Researcher: The surface our nanobody covers is a helical face of a DUF1844 domain-containing protein from a Planctomycetota bacterium, together with its N-terminal tail and a nearby loop.

The target is: MSDTVPPATFLNFLSGLASQALMQFGEIPSPITGERAVNPAYARYTVQLLEVLAQKTAGNRSPEEETYLMAMLTDLRSRLELLPPAERP

The starting nanobody is: QVQLQESGGGLVQAGGSLRLSCAASGSDFIIFAMGWYRQAPGKQRELVAHSYIFGIKIYADSVKGRFTISRDNAKNTVYLQMNSLKPEDTAVYYCNARALTSDGEKYEYWGQGTQVTVSS

Modelled complex:
């Protein structure tokens, strides 16, 4: 069928970032290569972006947005704890 | 590009059940949401249920407790179990998918629709 642009909503915006995070955690294959790869630095960065969005939108989220964001962060934070520690000099 | 194939519609008596299925195929995208909308004659298309990544499910108030959405991510397939059907559930049900493409853009795709008719 024809493709269209999805509604510009906070849920759809967050879902894009969540997909990037899962790809960076190796949970979803790259759509270009079809391969899974873990990219810890970018995974940490993407979760940090979600944390910033959570802070910047605090008190201004619908119940659905709140539920989704909290479920997303809960899952991704637990995945971060399983990654090796950040590389240090 | 995403292609959506629906199945499972039909005629059922009030109080009955139906299960809709929708399979997505194609390449070069990540599907982050799949679900169902419906449109009755003379009405606007309305959300029925959507399933997002991380297991979040959104239901219209009119179907909560009666309909259950589920996904099989390995098959890129979403299911809608419809129980306790009422005549007001009569509509064309459209599969919907929202995807992130390899170029970073977001697209929404629709199925052709499957008729659900609930008789009294």
């Amino acid at each position: 069928m024809s493709d269209t642009v999805p509604p510009a909503t906070f849920l759809n915006f967050l879902s894009g970032l969540a997909s990037q995070a899962l790809m960076q955690f190796g949970e979803i294959p790259s759509p270009i290569t079809g391969e899974r790869a873990v990219n810890p630095a970018y995974a940490r960065y993407t979760v940090q972006l979600l944390e910033v969005l959570a802070q910047k939108t605090a008190g201004n989220r619908s119940p659905e947005e709140e539920t989704y964001l909290m479920a997303m962060l809960t899952d991704l934070r637990s995945r971060l704890e399983l990654l090796p520690p950040a590389e240090r000099p | 590009q995403v292609q959506l194939q629906e199945s499972g519609g039909g005629l059922v008596q009030a109080g009955g059940s139906l299960r809709l299925s929708c399979a997505a195929s194609g390449s070069d995208f990540i599907i982050f949401a799949m679900g169902w909308y419906r449109q009755a004659p003379g009405k606007q298309r309305e959300l029925v249920a959507h399933s997002y990544i991380f297991g979040i499910k959104i239901y219209a108030d009119s179907v909560k407790g009666r309909f259950t959405i589920s996904r099989d991510n390995a098959k890129n397939t979403v299911y809608l179990q419809m129980n306790s059907l009422k005549p007001e559930d009569t509509a064309v049900y459209y599969c919907n998918a929202r995807a992130l493409t390899s170029d970073g853009e977001k697209y929404e795709y629709w199925g052709q629709g499957t008729q659900v008719t609930v008789s009294s």

Modeller: Everything I describe, structures and binding outcomes alike, is computed rather than measured. Numbering runs sequentially along each chain, not by an antibody scheme.

Researcher: True or false: the F54L variant is predicted to bind less tightly than the starting design.

Modeller: True. In CDR2, F54 lies against target A18, L22, M72, D75 and L76. Leucine yields no reliable pose, suggesting that this largely hydrophobic patch needs a broader side chain.

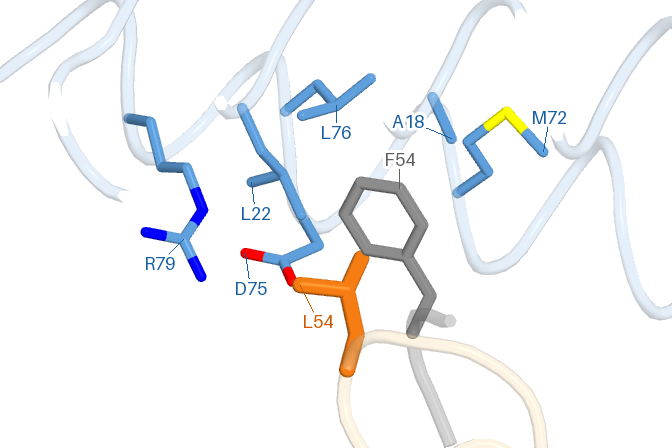
F54L near target A18, L22 and M72, with the old side chain gray, the new one orange and target residues blue. Here and below, any dashes link polar atoms that lie close in one sampled model; only those that persist from model to model count as bonds in the text.

Researcher: Describe the predicted binding consequence of F29G.

Modeller: Improvement, and a large one. This CDR1 position hardly reaches the target, grazing its P31 before and its M23 and I28 after. Glycine may let the loop settle differently: binder I30 and L100 gain target S19, and F54 gains target Y68, though some other contacts go. This becomes the current lead.

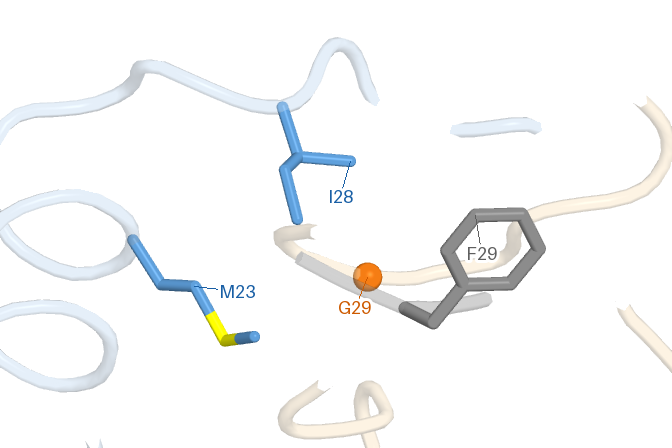
F29G near target M23 and I28, with the old binder laid onto the new pose.

Researcher: What verdict would you give F32Y with R98T and Y107R?

Modeller: Very unfavourable; predicted binding falls sharply. The pose shifts, taking CDR1 residue 32 from target N12 and S15 to A71 and D75. In CDR3, T98 and R107 find no lasting contact with the tail, and binder Y52 loses its hydrogen bond to target N12. No single edit can be blamed.

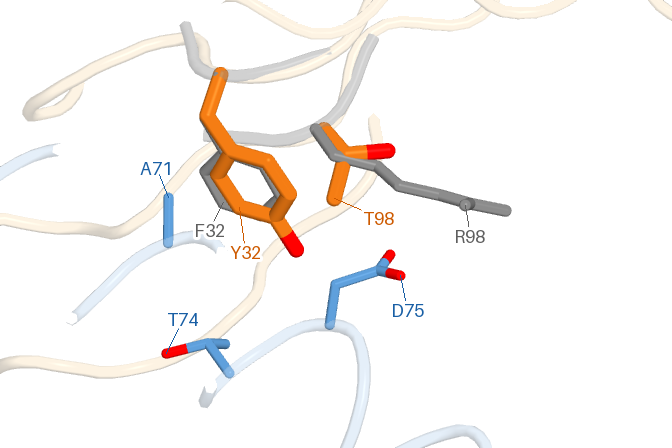
F32Y and R98T with target A71, T74 and D75, the old binder laid onto the new pose.

Researcher: Before I put Y52V on the order sheet, does it hurt predicted binding?

Modeller: Yes, badly. Y52 in CDR2 rests against target L11 and Y68 and hydrogen-bonds to N12. Valine has neither the reach nor the hydroxyl, which probably explains why no dependable pose emerges.

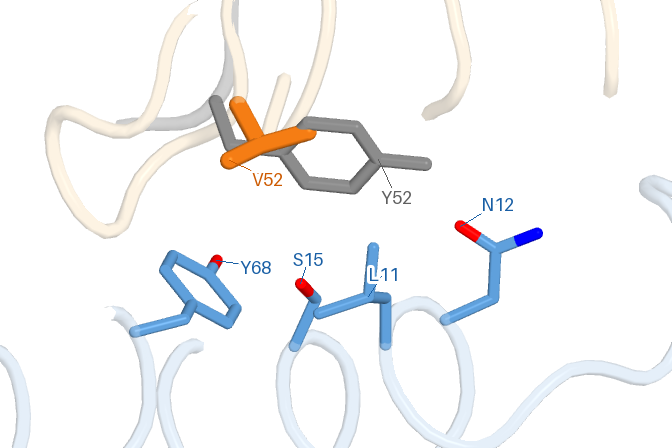
Y52V near target L11, N12 and Y68, with the variant laid onto the earlier pose.

Researcher: Is modelled binding worse or better with G29S, I30T and F54Y together?

Modeller: Much worse. S29 only grazes target P31, while Y54 adds a hydrogen bond to target D75. Binder I30 covers target S19, L22, M23 and I28, but threonine keeps only I28. That lost packing may outweigh the new bond.

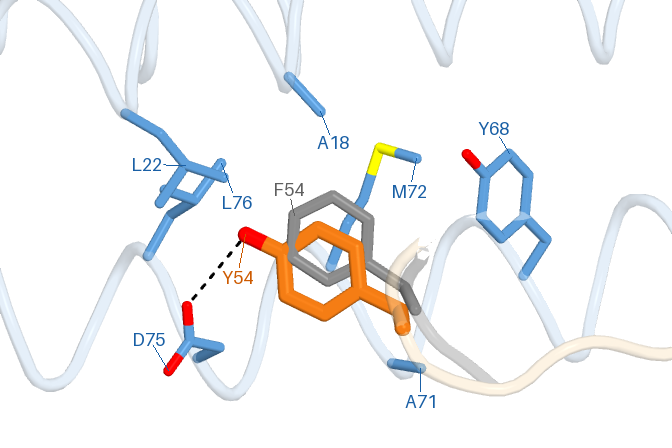
F54Y among target L22, Y68, M72 and D75.

Researcher: Rate I30H plus I56W as positive, negative or null for predicted affinity.

Modeller: Strongly negative, most likely. H30 hydrogen-bonds to target S19 but gives up L22 and M23. In CDR2, W56 adds target L11 to its contacts with E64 and Y68, while binder Y52 loses L11. Polarity at 30 or crowding at 56 could be responsible.

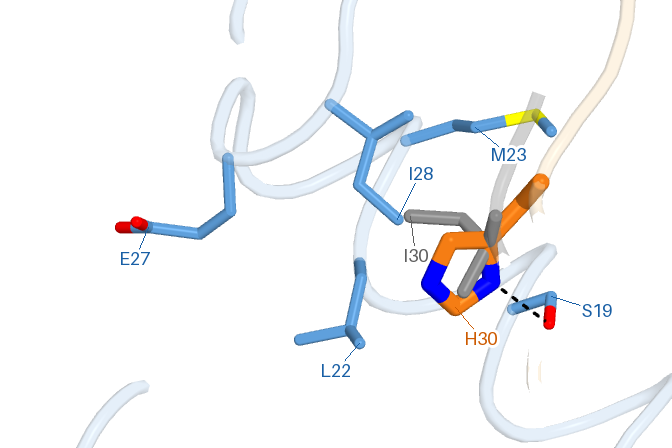
I30H beside target S19, M23 and I28.

Researcher: True or false: K106Q with Y107V is predicted to bind less tightly than the current lead.

Modeller: False; it is expected to bind more tightly. In CDR3, Q106 keeps lysine's contact with target P6 and adds a hydrogen bond to the N12 backbone. V107 sits against target D3, where tyrosine only skimmed T4 and P6. Binder E108 and W110 gain hydrogen bonds to target T4, so the tail seems better held. Both edits carry forward.

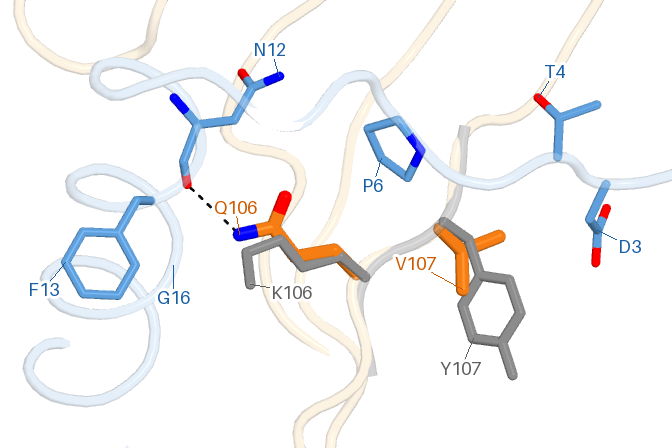
K106Q and Y107V near target D3, T4, P6 and N12.

Researcher: What do I30F and L100F do to predicted binding?

Modeller: Decline. F30 loses target M23, and F100 in CDR3 keeps target G16 and S19 but loses Q20 and M23. Rigid rings may fit this helix less well than branched aliphatic chains.

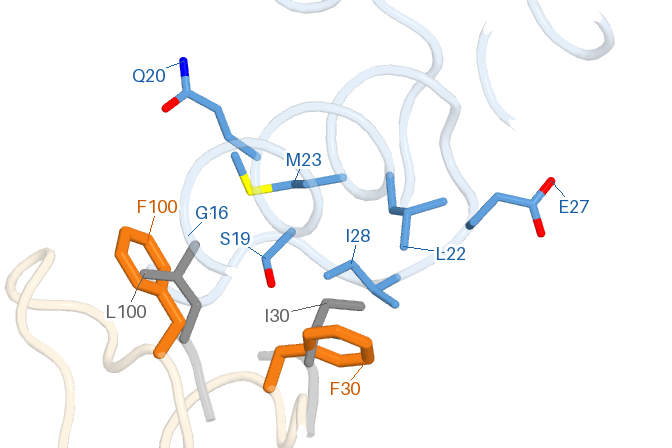
I30F and L100F around target S19, Q20 and M23.

Researcher: Your verdict on F54Y, Q106S and V107Y?

Modeller: Unfavourable; modelled binding goes down. Y54 hydrogen-bonds to target D75, but the shorter S106 loses the bond to target N12. Y107 only skims the tail, and binder W110 loses its bond to target T4. The looser CDR3 grip is a plausible cause.

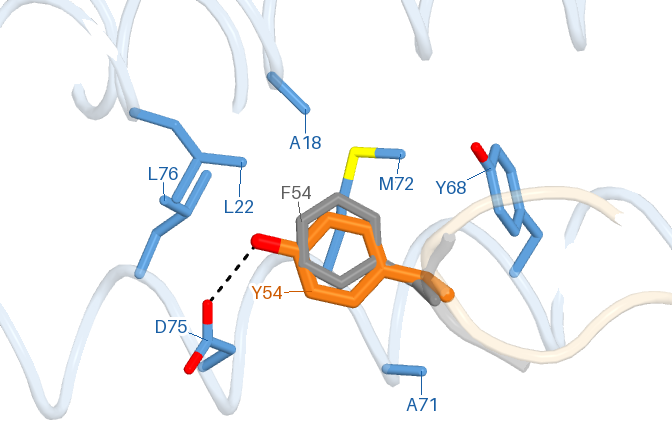
F54Y beside target Y68, A71, M72 and D75.

Researcher: If I order Y52W, should I expect binding to suffer?

Modeller: Yes, the predicted loss is large. Tryptophan trades target L11 for S15 and hydrogen-bonds to target Y68 instead of N12. With valine also faring poorly, the site appears to favor tyrosine's particular shape and hydroxyl.

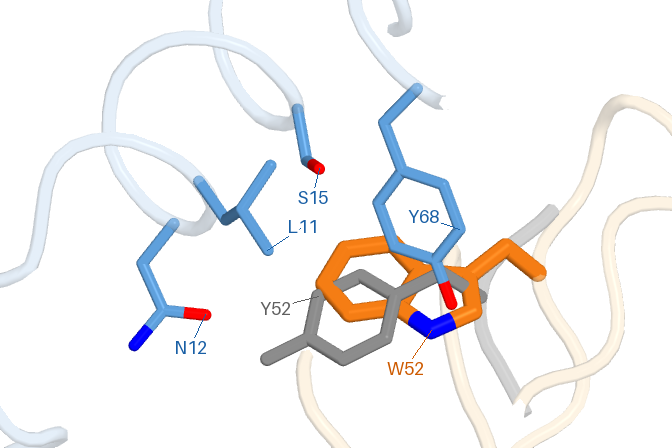
Y52W among target L11, N12, S15 and Y68.

Researcher: Worse or better with F32Y, F54Y and S102I?

Modeller: Better, by prediction, and this becomes the current lead. Y32 still lies on target N12 and S15, and I102 in CDR3 still meets target P31, now with a more hydrophobic side chain. Y54 swaps target A18 for A71 and hydrogen-bonds to D75. That bond also appears in variants that fare worse, so I can't give it sole credit.

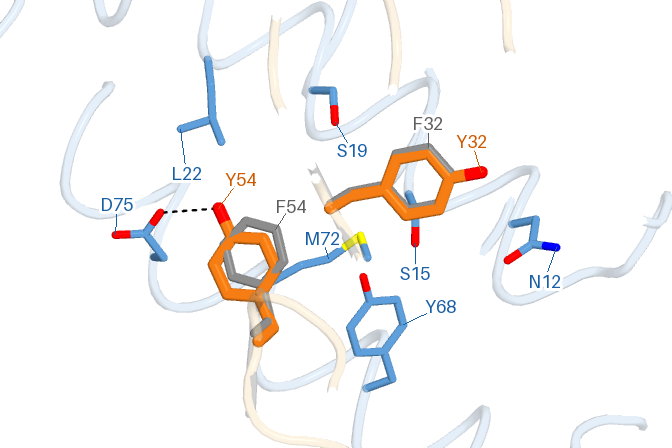
F54Y and F32Y with target N12, S15, Y68 and D75.

Researcher: How would you rate I30T alone for predicted affinity?

Modeller: Negative, most likely. Isoleucine touches target S19, M23, E27 and I28; threonine retains only S19. A hydroxyl probably suits the greasy target M23 and I28 poorly.

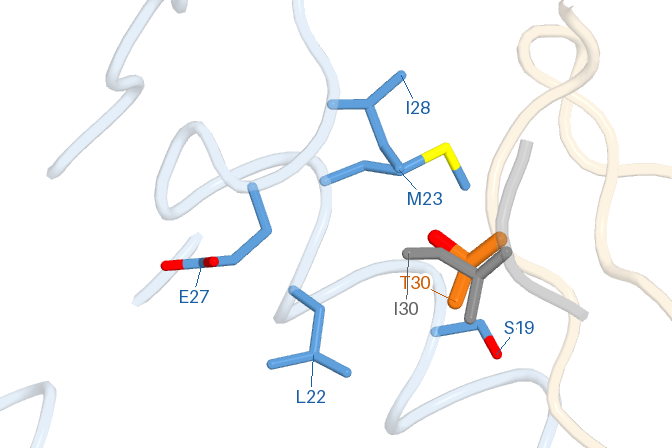
I30T near target S19, M23, E27 and I28.

Researcher: True or false: R98L weakens modelled binding.

Modeller: False; it is roughly equal. Arginine lies against target P6 and P7, and leucine keeps P6, with a few contacts gained elsewhere. The charge seems dispensable, but the current lead keeps R98.

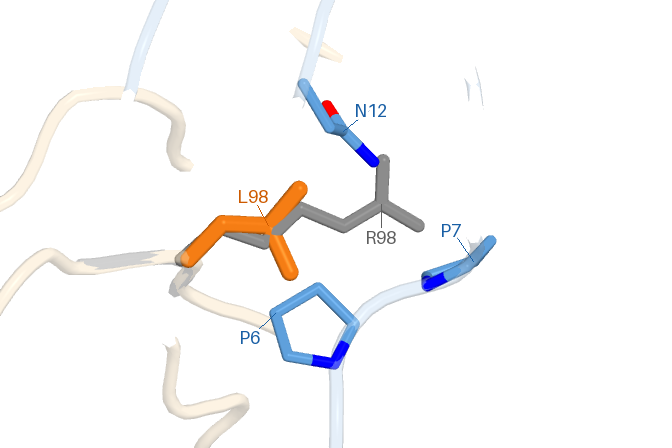
R98L beside target P6, P7 and N12.

Researcher: A verdict on the predicted effect of Y54H?

Modeller: Decline, a steep one. Histidine still hydrogen-bonds to target D75 but leaves Y68 and A71 for L22 and L76. Binder L100 also loses target S19 and Q20. The bond apparently cannot make up for a smaller, more polar ring.

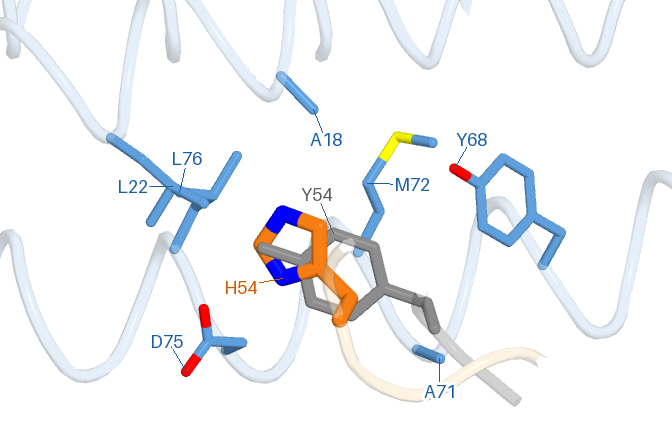
Y54H among target L22, Y68, M72 and D75.

Researcher: What is the verdict on Y32F, Y54Q and R98K?

Modeller: Very unfavourable for predicted binding. F32 keeps the same target contacts, and K98 exchanges target P7 for N12. Q54 bonds to target D75 but loses Y68 and A71. This echoes histidine, although the edit isn't isolated here.

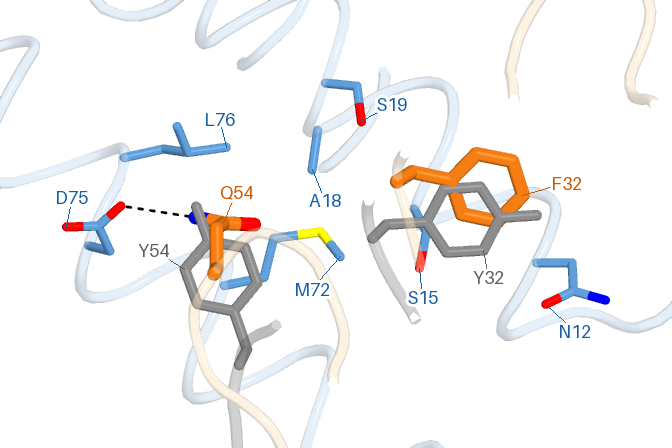
Y54Q and Y32F with target N12, S15, M72 and D75.

Researcher: Before I order I30V, is it expected to hurt binding?

Modeller: No, it's predicted to be essentially neutral. Valine keeps target S19, M23 and I28, dropping only E27. Since it is about threonine's size, hydrophobic character seems to be what matters. I30 stays.

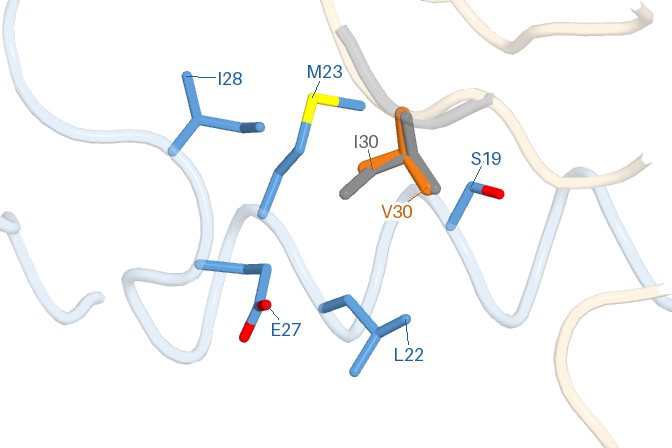
I30V near target S19, M23 and I28.

Researcher: Is predicted binding worse or better with G29V, Y52K and Y54F?

Modeller: Far worse. V29 just brushes target P31, and neighbouring I30 loses target S19. K52 keeps target Y68 without the bond to N12. F54 loses its bond to target D75 and moves from Y68 toward L22 and L76. Any of these could contribute.

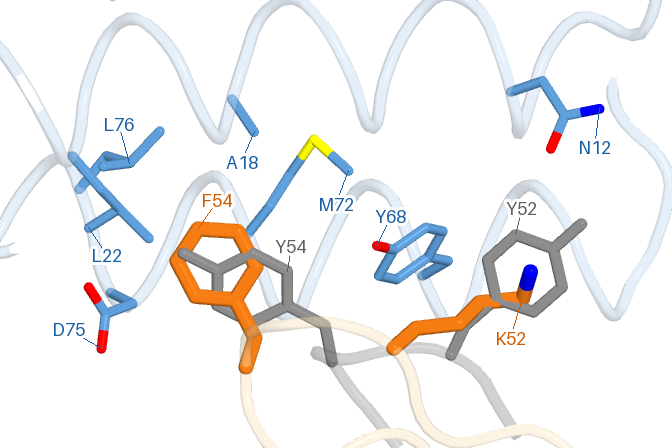
Y54F and Y52K with target N12, Y68, M72 and D75.

Researcher: Rate Y54K, L100T and Q106M for predicted affinity.

Modeller: Strongly negative, most likely. The edits replace the ring on target Y68 and M72, the leucine along target G16 to M23, and the amide bonded to target N12. No trustworthy pose results, so there are no new contacts to separate their effects.

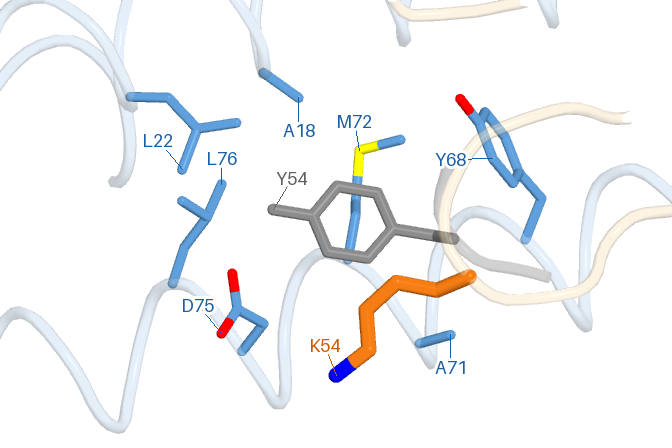
Y54K near target Y68, M72 and D75, with the variant laid onto the earlier pose.

Researcher: True or false: Y54F with Q106L is predicted to bind less tightly.

Modeller: True. F54 keeps its packing and L106 still touches target P6, but the hydrogen bonds to target D75 and the N12 backbone disappear. Either loss may matter.

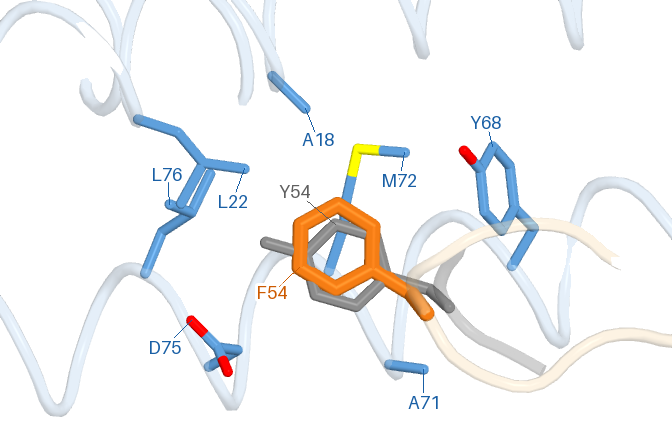
Y54F among target A18, Y68, M72 and D75.

Researcher: Which design is best overall, and what does this target want?

Modeller: The best carries F29G, F32Y, F54Y, S102I, K106Q and Y107V. It has a confidently modelled interface and is predicted to bind far better than the start.

Its sequence is: QVQLQESGGGLVQAGGSLRLSCAASGSDGIIYAMGWYRQAPGKQRELVAHSYIYGIKIYADSVKGRFTISRDNAKNTVYLQMNSLKPEDTAVYYCNARALTIDGEQVEYWGQGTQVTVSS

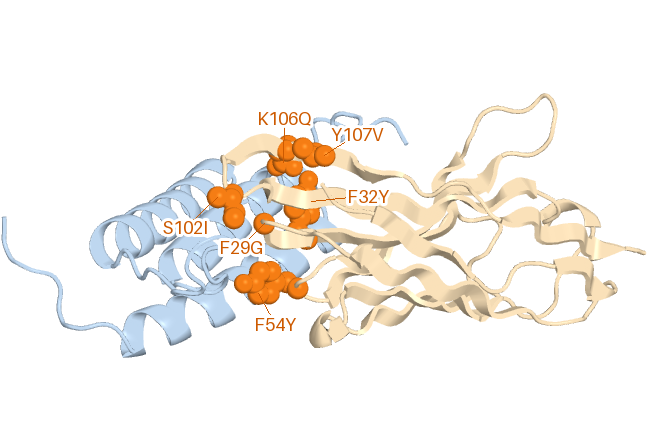
The whole final complex, target pale blue and binder pale orange, with side chains that differ from the start as orange spheres.

Modeller: The predictions favor aromatic anchors in CDR2: tyrosine at 52, bonding to target N12, and a six-membered ring at 54 against target Y68 and M72, where tyrosine can also bond to D75. They favor glycine at 29, isoleucine or valine at 30, and leucine at 100, the latter two positions covering target S19 and M23. Along the target's tail, they favor Q106 and V107 as a pair, with binder E108 and W110 bonding to target T4. Binder Y32 and I102 are supported only as part of a combination, and position 98 accepts arginine or leucine.

They argue against replacing Y52, putting smaller or non-aromatic side chains at 54, placing polar residues at 30, or putting rings at both 30 and 100. Above all, avoid trading hydrophobic packing for a lone hydrogen bond.